# An antibody Fv against a MerR-like HTH DNA binding protein

The starting design is an antibody Fv with no reliably modelled position on its target, a MerR-like helix-turn-helix (HTH) DNA binding protein. All structures and binding effects here are computed, not measured, and may be mistaken.

Target sequence: MKQTTLPAEDDTFIRPAEAAKLVGVNVRTLARWEDSGRLTAHRTAGGKRRYRRGDIIALITAQPA

Starting design: VH: QVQLVQSGAEVKKPGSSVKVSCKASGGSISDYYISWVRQAPGQGLEWMGWILPLIDLANYAQKFQGRVIITADESSNTAYMELNSLKSEDTAVYYCAKQPNYDDEEFGDNGHGLLDIWGQGTMVTVSS VL: DIVLTQTPLSLPVSLGDQASISCRSSQSLLDSLGDTFLHWYLQKPGQSPKLLIYKASNRASGVPDRFSGSGSGTDFTLKISRVEAEDLGVYFCSQSRSMVSLTFGAGTKLELK

Predicted complex (target, then binder):
């Protein structure tokens, strides 16, 4: 069995509360981003939402025009 | 309650730079976005950018991209705005302001761009 | 960028008058969850701006109920039912619909006749 290396920080998956804290938005804002298609939630086997950390940060990053 | 206290007035020559400080008390700057907004004499408000100190991420308004640098020092609980290559039209009062905490009970799900607490302002005068 | 147009730019009043200030947005400020990202600030003479109304119609803590906000989409109104001396100053609308672009109206100066 291969020993798993720790994922890059942006490739870790975090809970909605952690995502909200990380980027300083309410969890309802995360719902807005999902509804608009800007953010994809992943689900655990138990159906709980998880977000890729890098995807969350990208939503608050300014993009060149 | 959070308070934001800014550094004192500055007089600068064209072509120089200014760095304005914004010290928070009553809360950690890591908990919220800090925006910078300026107001030229007799004119309206102009958003310059924000920083999210928790992850050391700043965004700038397109007009100021390349001239403004917004930073934070969590150990001193202070945010900074540096404006480079000053011109006379940069003469203004510069404000820092915070957005509500992401879990604020009053403001709920709108933490971005809503500026609930403002610093007292810093007059920056650019003259030859 | 979203442009906010305030009218009037100057509003002379007598104390006790009703006052009404308009803000029009170049784009809708309504999101898919029904929230409207239009806010109002008051800047009294010699002071920093202070939040009055958030999300079009919600009074911030400590704001008297003579202030009311209304509107949705692109047309917004701030009303003061009975102007008091402490209400004089410049009123700004602001939008936060975007994470990367905030804008303000040019301001409406509420002043004595």
């Amino acid at each position: 069995m291969k020993q798993t290396t720790l994922p890059a920080e942006d490739d870790t998956f975090i809970r909605p509360a952690e995502a909200a804290k990380l980027v300083g938005v309410n969890v309802r804002t995360l719902a807005r981003w999902e509804d608009s298609g800007r953010l994809t939630a992943h689900r655990t086997a138990g159906g709980k939402r998880r977000y890729r950390r890098g995807d969350i940060i990208a939503l608050i990053t300014a993009q060149p025009a | 309650q959070v308070q934001l206290v800014q550094s004192g007035a500055e007089v600068k020559k064209p072509g120089s730079s200014v760095k304005v400080s914004c010290k928070a008390s009553g809360g950690s700057i890591s908990d919220y976005y800090i925006s910078w907004v300026r107001q030229a004499p007799g004119q309206g408000l102009e958003w310059m950018g924000w920083i999210l100190p928790l992850i050391d991420l700043a965004n700038y308004a397109q007009k100021f991209q390349g001239r403004v640098i917004i930073t934070a020092d969590e150990s001193s609980n202070t945010a900074y705005m540096e404006l480079n290559s000053l011109k006379s039209e940069d003469t203004a009062v510069y404000y820092c302001a915070k957005q509500p905490n992401y879990d604020d009970e009053e403001f709920g799900d709108n933490g971005h761009g809503l500026l609930d607490i403002w610093g007292q302002g810093t007059m920056v005068t650019v003259s030859s | 960028d979203i442009v906010l147009t305030q009218t009037p730019l100057s509003l002379p009043v007598s104390l006790g008058d009703q006052a009404s200030i308009s803000c029009r947005s170049s784009q809708s400020l309504l999101d898919s969850l029904g929230d409207t990202f239009l806010h109002w600030y008051l800047q009294k003479p010699g002071q920093s701006p202070k939040l009055l109304i958030y999300k079009a119609s919600n009074r911030a803590s400590g704001v008297p109920d003579r202030f009311s906000g209304s509107g949705s989409g692109t047309d917004f109104t701030l009303k003061i039912s009975r102007v008091e001396a402490e209400d004089l100053g410049v009123y700004f609308c602001s939008q936060s619909r975007s994470m990367v672009s905030l804008t303000f109206g040019a301001g409406t100066k509420l002043e004595l006749k």

Binder residues are marked HC (heavy chain) or LC (light chain) and numbered sequentially along each chain; unmarked residues belong to the target. Each variant is made from, and compared with, the best design so far, called the template.

## CDR-H2 and CDR-L1

HC N59W enlarges a CDR-H2 residue whose contacts are unknown. Per the model, the swap probably lowers affinity. The binder's placement stays uncertain, so no contact explains this.

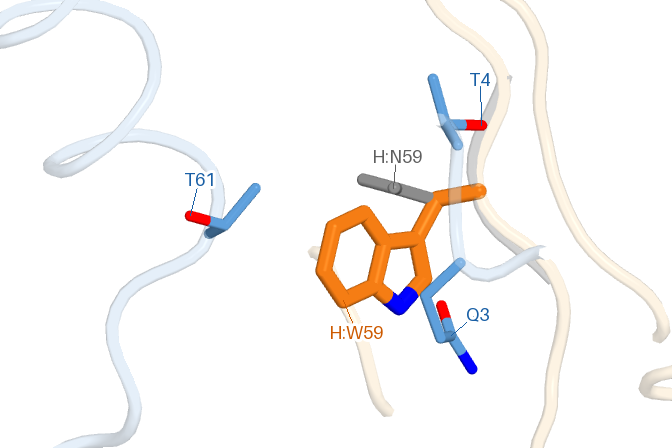
HC N59W near target Q3, T4 and T61, with the old binder laid onto the new pose, the old side chain gray, the new one orange and target residues blue. Each close-up shows one of several predicted models, with close polar atoms joined by dashes; the text follows the consensus of the predictions, so the two can differ.

HC L52D+N59V adds a charge at one CDR-H2 position and removes an amide at another, neither with known partners. Against the template, the pair likely loses on binding. No dependable pose emerges, and the two effects cannot be separated.

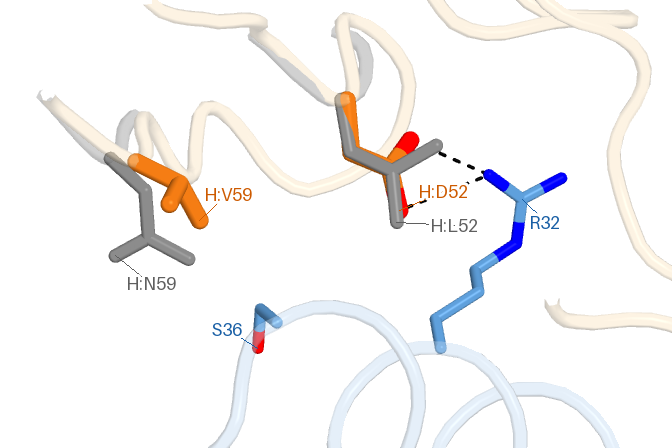
HC L52D+N59V near target R32 and S36, with the old binder laid onto the new pose.

HC L57E puts an acid in place of another leucine with undefined contacts. The binder's hold is predicted to loosen. The complex remains too uncertain to suggest why.

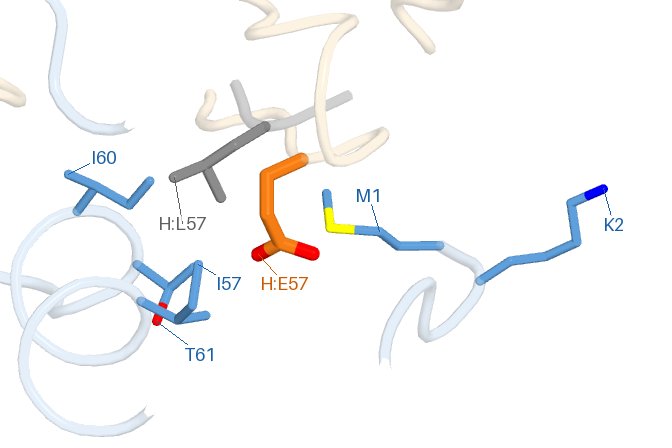
HC L57E near target K2, I57, I60 and T61.

LC S32H replaces a CDR-L1 serine, also without assigned partners. Per the model, affinity probably falls. Again there is no settled pose to interpret.

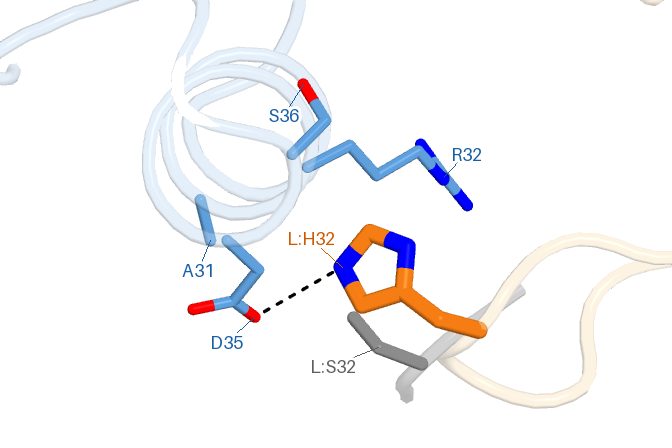
LC S32H near target R32, D35 and S36.

LC S32D places an acid at the same position. Against the template, it likely wins on binding by a wide margin, and it is carried forward. The binder now has a defined pose, in which LC D32 rests against target S36, hydrogen-bonds to it and forms a salt bridge with R38. A short carboxylate suits this neighbouring hydroxyl and positive charge, and plausibly anchors the loop as serine and histidine cannot.

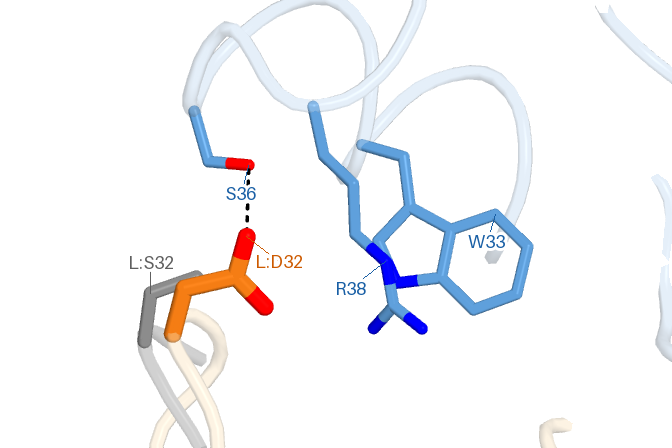
LC S32D near target W33, S36 and R38, with the old binder laid onto the new pose.

## CDR-L3 and CDR-H3

LC V100N changes a CDR-L3 valine that lies against target I60, T61 and A62. With this swap, the modelled hold loosens. The asparagine hydrogen-bonds to the backbone of I60 and A62, and LC S101 meets P64. In this template, those gains apparently do not repay the lost nonpolar packing.

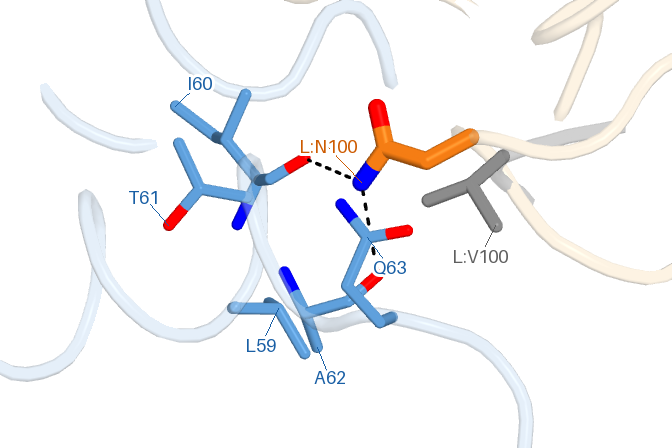
LC V100N near target I60, T61 and A62.

HC Y102F removes the hydroxyl from a CDR-H3 tyrosine that covers target A20, K21, G24 and V25 and shares a backbone hydrogen bond with N26. Per the model, it probably lowers affinity. Phenylalanine keeps these contacts except V25, suggesting that the hydroxyl helps seat the ring. LC R97 also leaves the vicinity of like-charged target R38, which evidently does not compensate.

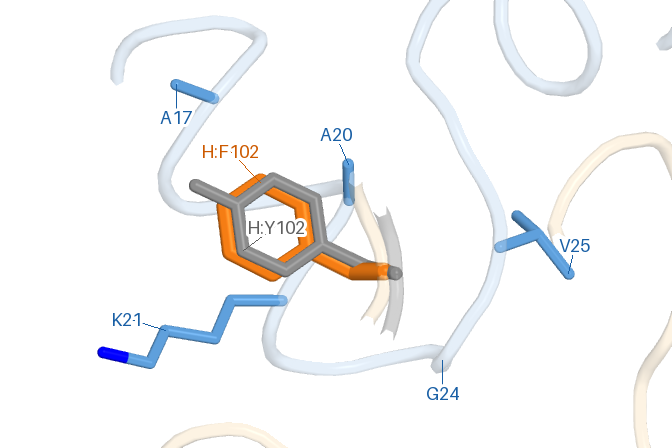
HC Y102F near target A20, K21, G24 and V25.

HC Q99R lengthens a CDR-H3 residue that has no consistent target partner. It likely beats the template on binding and is retained alongside LC S32D. The arginine only grazes target V23, while LC M99 gains packing against I60. These modest changes do not clearly explain the benefit.

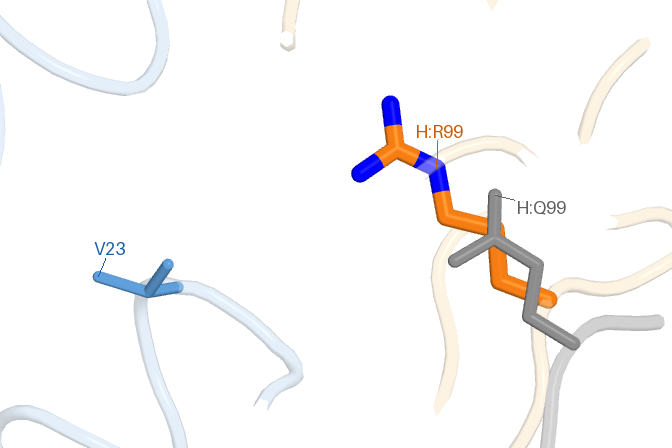
HC Q99R near target V23.

HC Y102Q + LC V100M replaces the tyrosine over target A20, K21, G24 and V25, and the valine now touching T61, A62 and Q63. The predicted hold loosens sharply. The binder can no longer be placed reliably. Losing the aromatic ring may contribute, but neither swap is isolated.

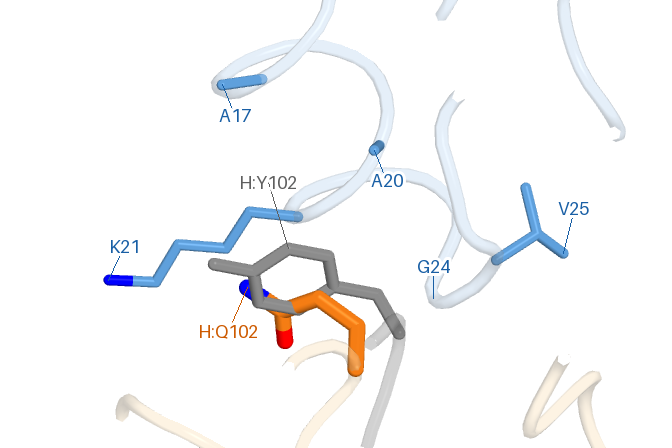
HC Y102Q near target A20, K21, G24 and V25.

## CDR-H1, CDR-H3 and the light-chain loops

HC Y33D+P100S alters a CDR-H1 tyrosine that touches target V23 and hydrogen-bonds to the L22 backbone, plus a CDR-H3 proline without lasting target contacts. Per the model, the pair probably lowers affinity greatly. Neither new residue engages the target steadily. HC W50 and HC L54 gain packing, but HC Y102 and HC G108 lose their backbone bonds to N26. The missing ring, a more flexible CDR-H3, or both could be responsible.

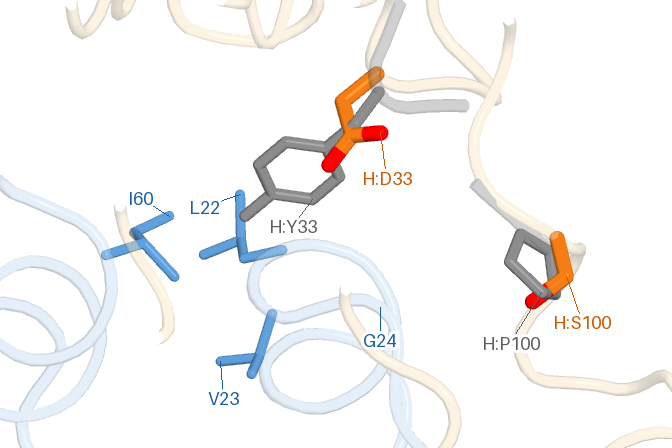
HC Y33D+P100S near target L22, V23, G24 and I60.

LC M99R puts a charge where methionine nestles against target W33, L59 and I60. Against the template, it likely loses heavily on binding. The arginine keeps only the I60 packing and lies close to R38, so repulsion and a poor match to the hydrophobic patch are plausible causes. HC G108 also loses its bonding to N26, though HC E105 gains a salt bridge with R28.

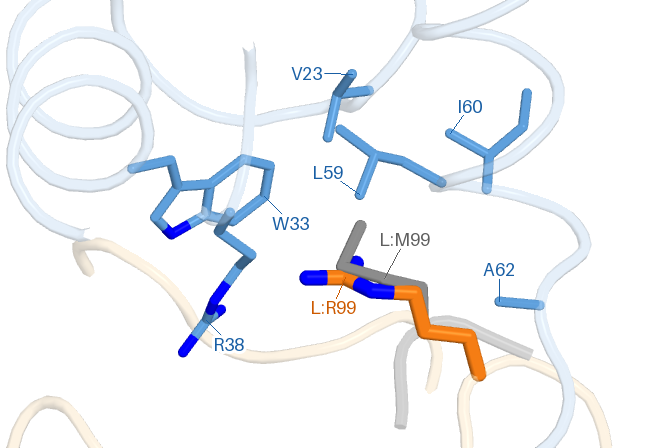
LC M99R near target W33, R38, L59 and I60.

HC D109Q + LC D32T neutralizes two acids. HC D109 forms salt bridges with target R28 and R32 and a hydrogen bond with T29, while LC D32 engages S36 and R38. The hold is expected to loosen greatly. The pose becomes uncertain, consistent with charge pairing along this arginine-rich face orienting the binder, although each swap's share is unknown.

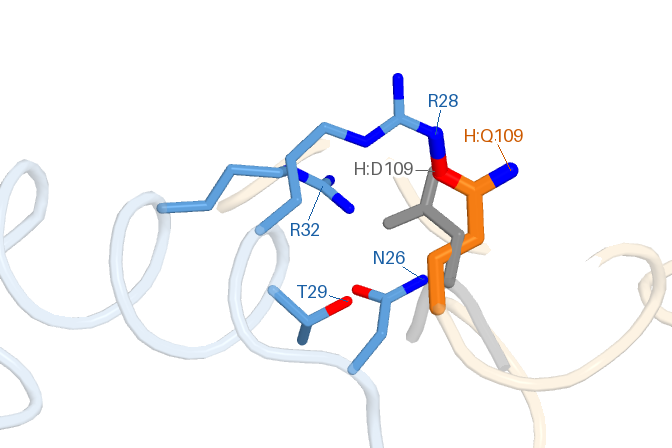
HC D109Q near target N26, R28, T29 and R32.

LC S98I enlarges a serine that sits against target P64. Per the model, affinity probably drops steeply. Isoleucine still touches P64, and LC D31 gains a salt bridge with R38, but HC G108 loses a hydrogen bond to N26 and HC N110 releases T29. The branched side chain may disturb CDR-H3 indirectly.

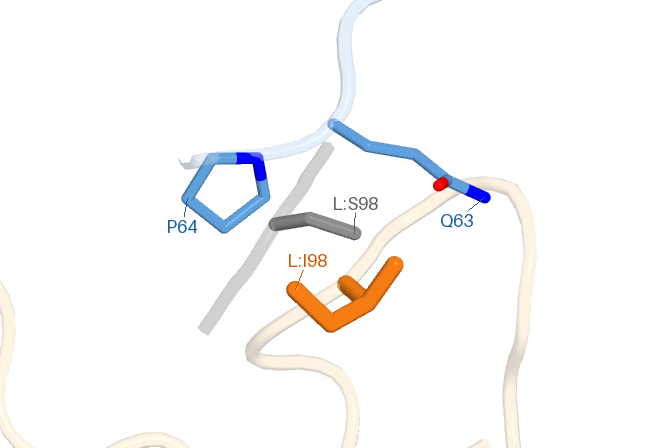
LC S98I near target Q63 and P64.

HC Y102Q + LC V100R exchanges the tyrosine spanning target A20 to N26 and the valine beside T61, A62 and Q63. This variant likely falls far behind the template on binding. The pose shifts: glutamine retains only G24 and V25, and the CDR-H3 backbone bonds to N26 disappear. The arginine touches T61 and A62 and bonds to the T61 backbone. Both variants containing HC Y102Q fare poorly, which suggests, without isolating it, a need for the ring.

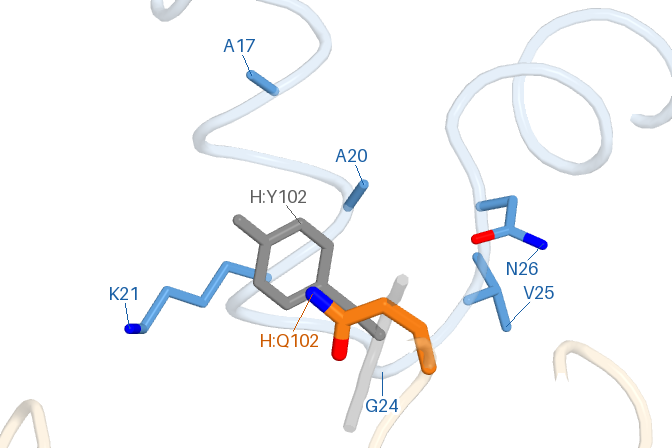
HC Y102Q near target A20, K21, G24, V25 and N26.

HC Y33V shortens the tyrosine that contacts target V23 and the L22 backbone. The computed hold loosens. Valine makes no lasting target contact, although HC R99 gains hydrogen bonds to the backbone of K21 and V23. Like aspartate, valine probably lacks the reach this position needs.

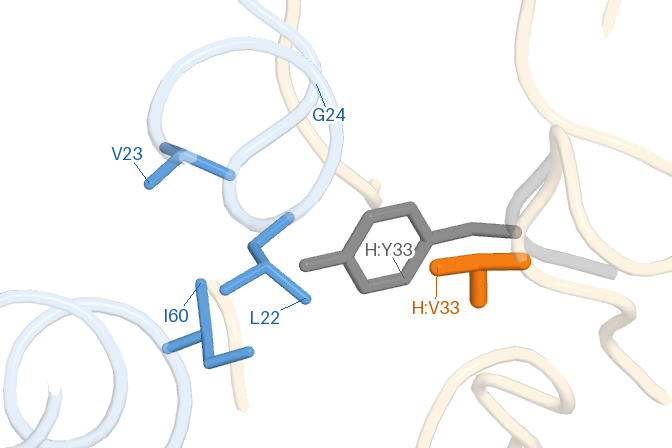
HC Y33V near target L22, V23, G24 and I60.

LC D32S returns the aspartate paired with target S36 and R38 to serine. Per the model, this probably lowers affinity substantially. Serine merely brushes S36, and both the hydrogen bond and the salt bridge vanish. This single swap supports the carboxylate's role as an anchor.

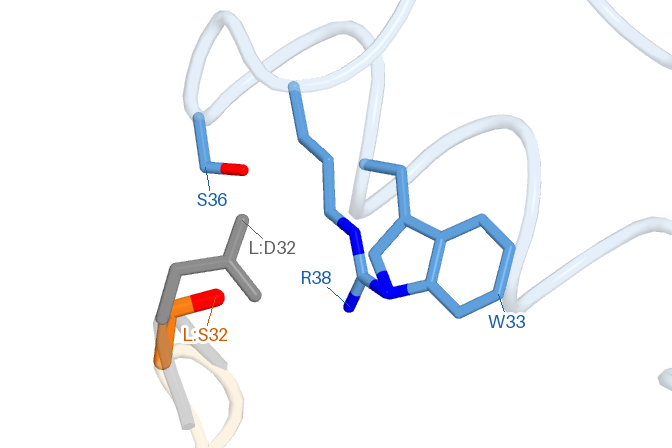
LC D32S near target W33, S36 and R38.

LC R97L+V100N changes an arginine without a stable target partner and the valine against target T61, A62 and Q63. The pair likely wins on binding and becomes the template. Leucine has no stable partner either, while asparagine again bonds to the backbone of I60 and A62. HC Y33 gains packing against L22, HC N59 bonds to Q63 and HC R99 to the V23 backbone, but LC M99 leaves W33. Because LC V100N alone is unfavorable in an earlier template, its effect may depend on LC R97L or HC Q99R, or the leucine may supply the gain itself.

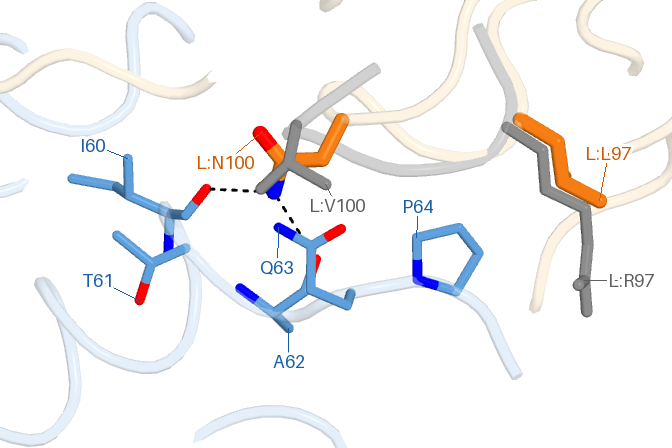
LC R97L+V100N near target I60, T61, A62, Q63 and P64.

## The whole interface

The best design is this last variant, carrying HC Q99R and LC S32D+R97L+V100N. Its interface is modelled with confidence, and it is predicted to bind far better than the starting design.

Final design: VH: QVQLVQSGAEVKKPGSSVKVSCKASGGSISDYYISWVRQAPGQGLEWMGWILPLIDLANYAQKFQGRVIITADESSNTAYMELNSLKSEDTAVYYCAKRPNYDDEEFGDNGHGLLDIWGQGTMVTVSS VL: DIVLTQTPLSLPVSLGDQASISCRSSQSLLDDLGDTFLHWYLQKPGQSPKLLIYKASNRASGVPDRFSGSGSGTDFTLKISRVEAEDLGVYFCSQSLSMNSLTFGAGTKLELK

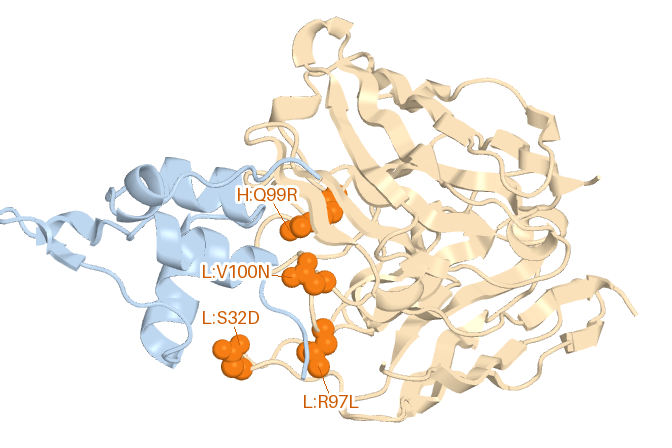
The final complex, with the target pale blue, the binder pale orange and side chains that differ from the start as orange spheres.

The predictions favor acids facing the target's arginines. The clearest case is LC D32 at S36 and R38, while HC D109 plays a similar part at R28 and R32. They also favor tyrosines along target A20 to V25, where HC Y33 and HC Y102 offer reach, a broad ring and a hydroxyl. Nearby, the CDR-H3 backbone bonds to N26, a link eroded in several of the poorest variants.

In CDR-L3, the preferred residues are a small one at LC 98 and a nonpolar one at LC 99, against target I60. Asparagine at LC 100 is favored only in the company of LC L97 and HC R99. In CDR-H2, the predictions favor keeping HC L52 and HC L57 against target L22 and I60, and the HC N59 amide at Q63. They argue against removing the acids, trimming the tyrosines, adding charge at these hydrophobic contacts, adding bulk at LC 98 or placing a positive side chain beside target R38.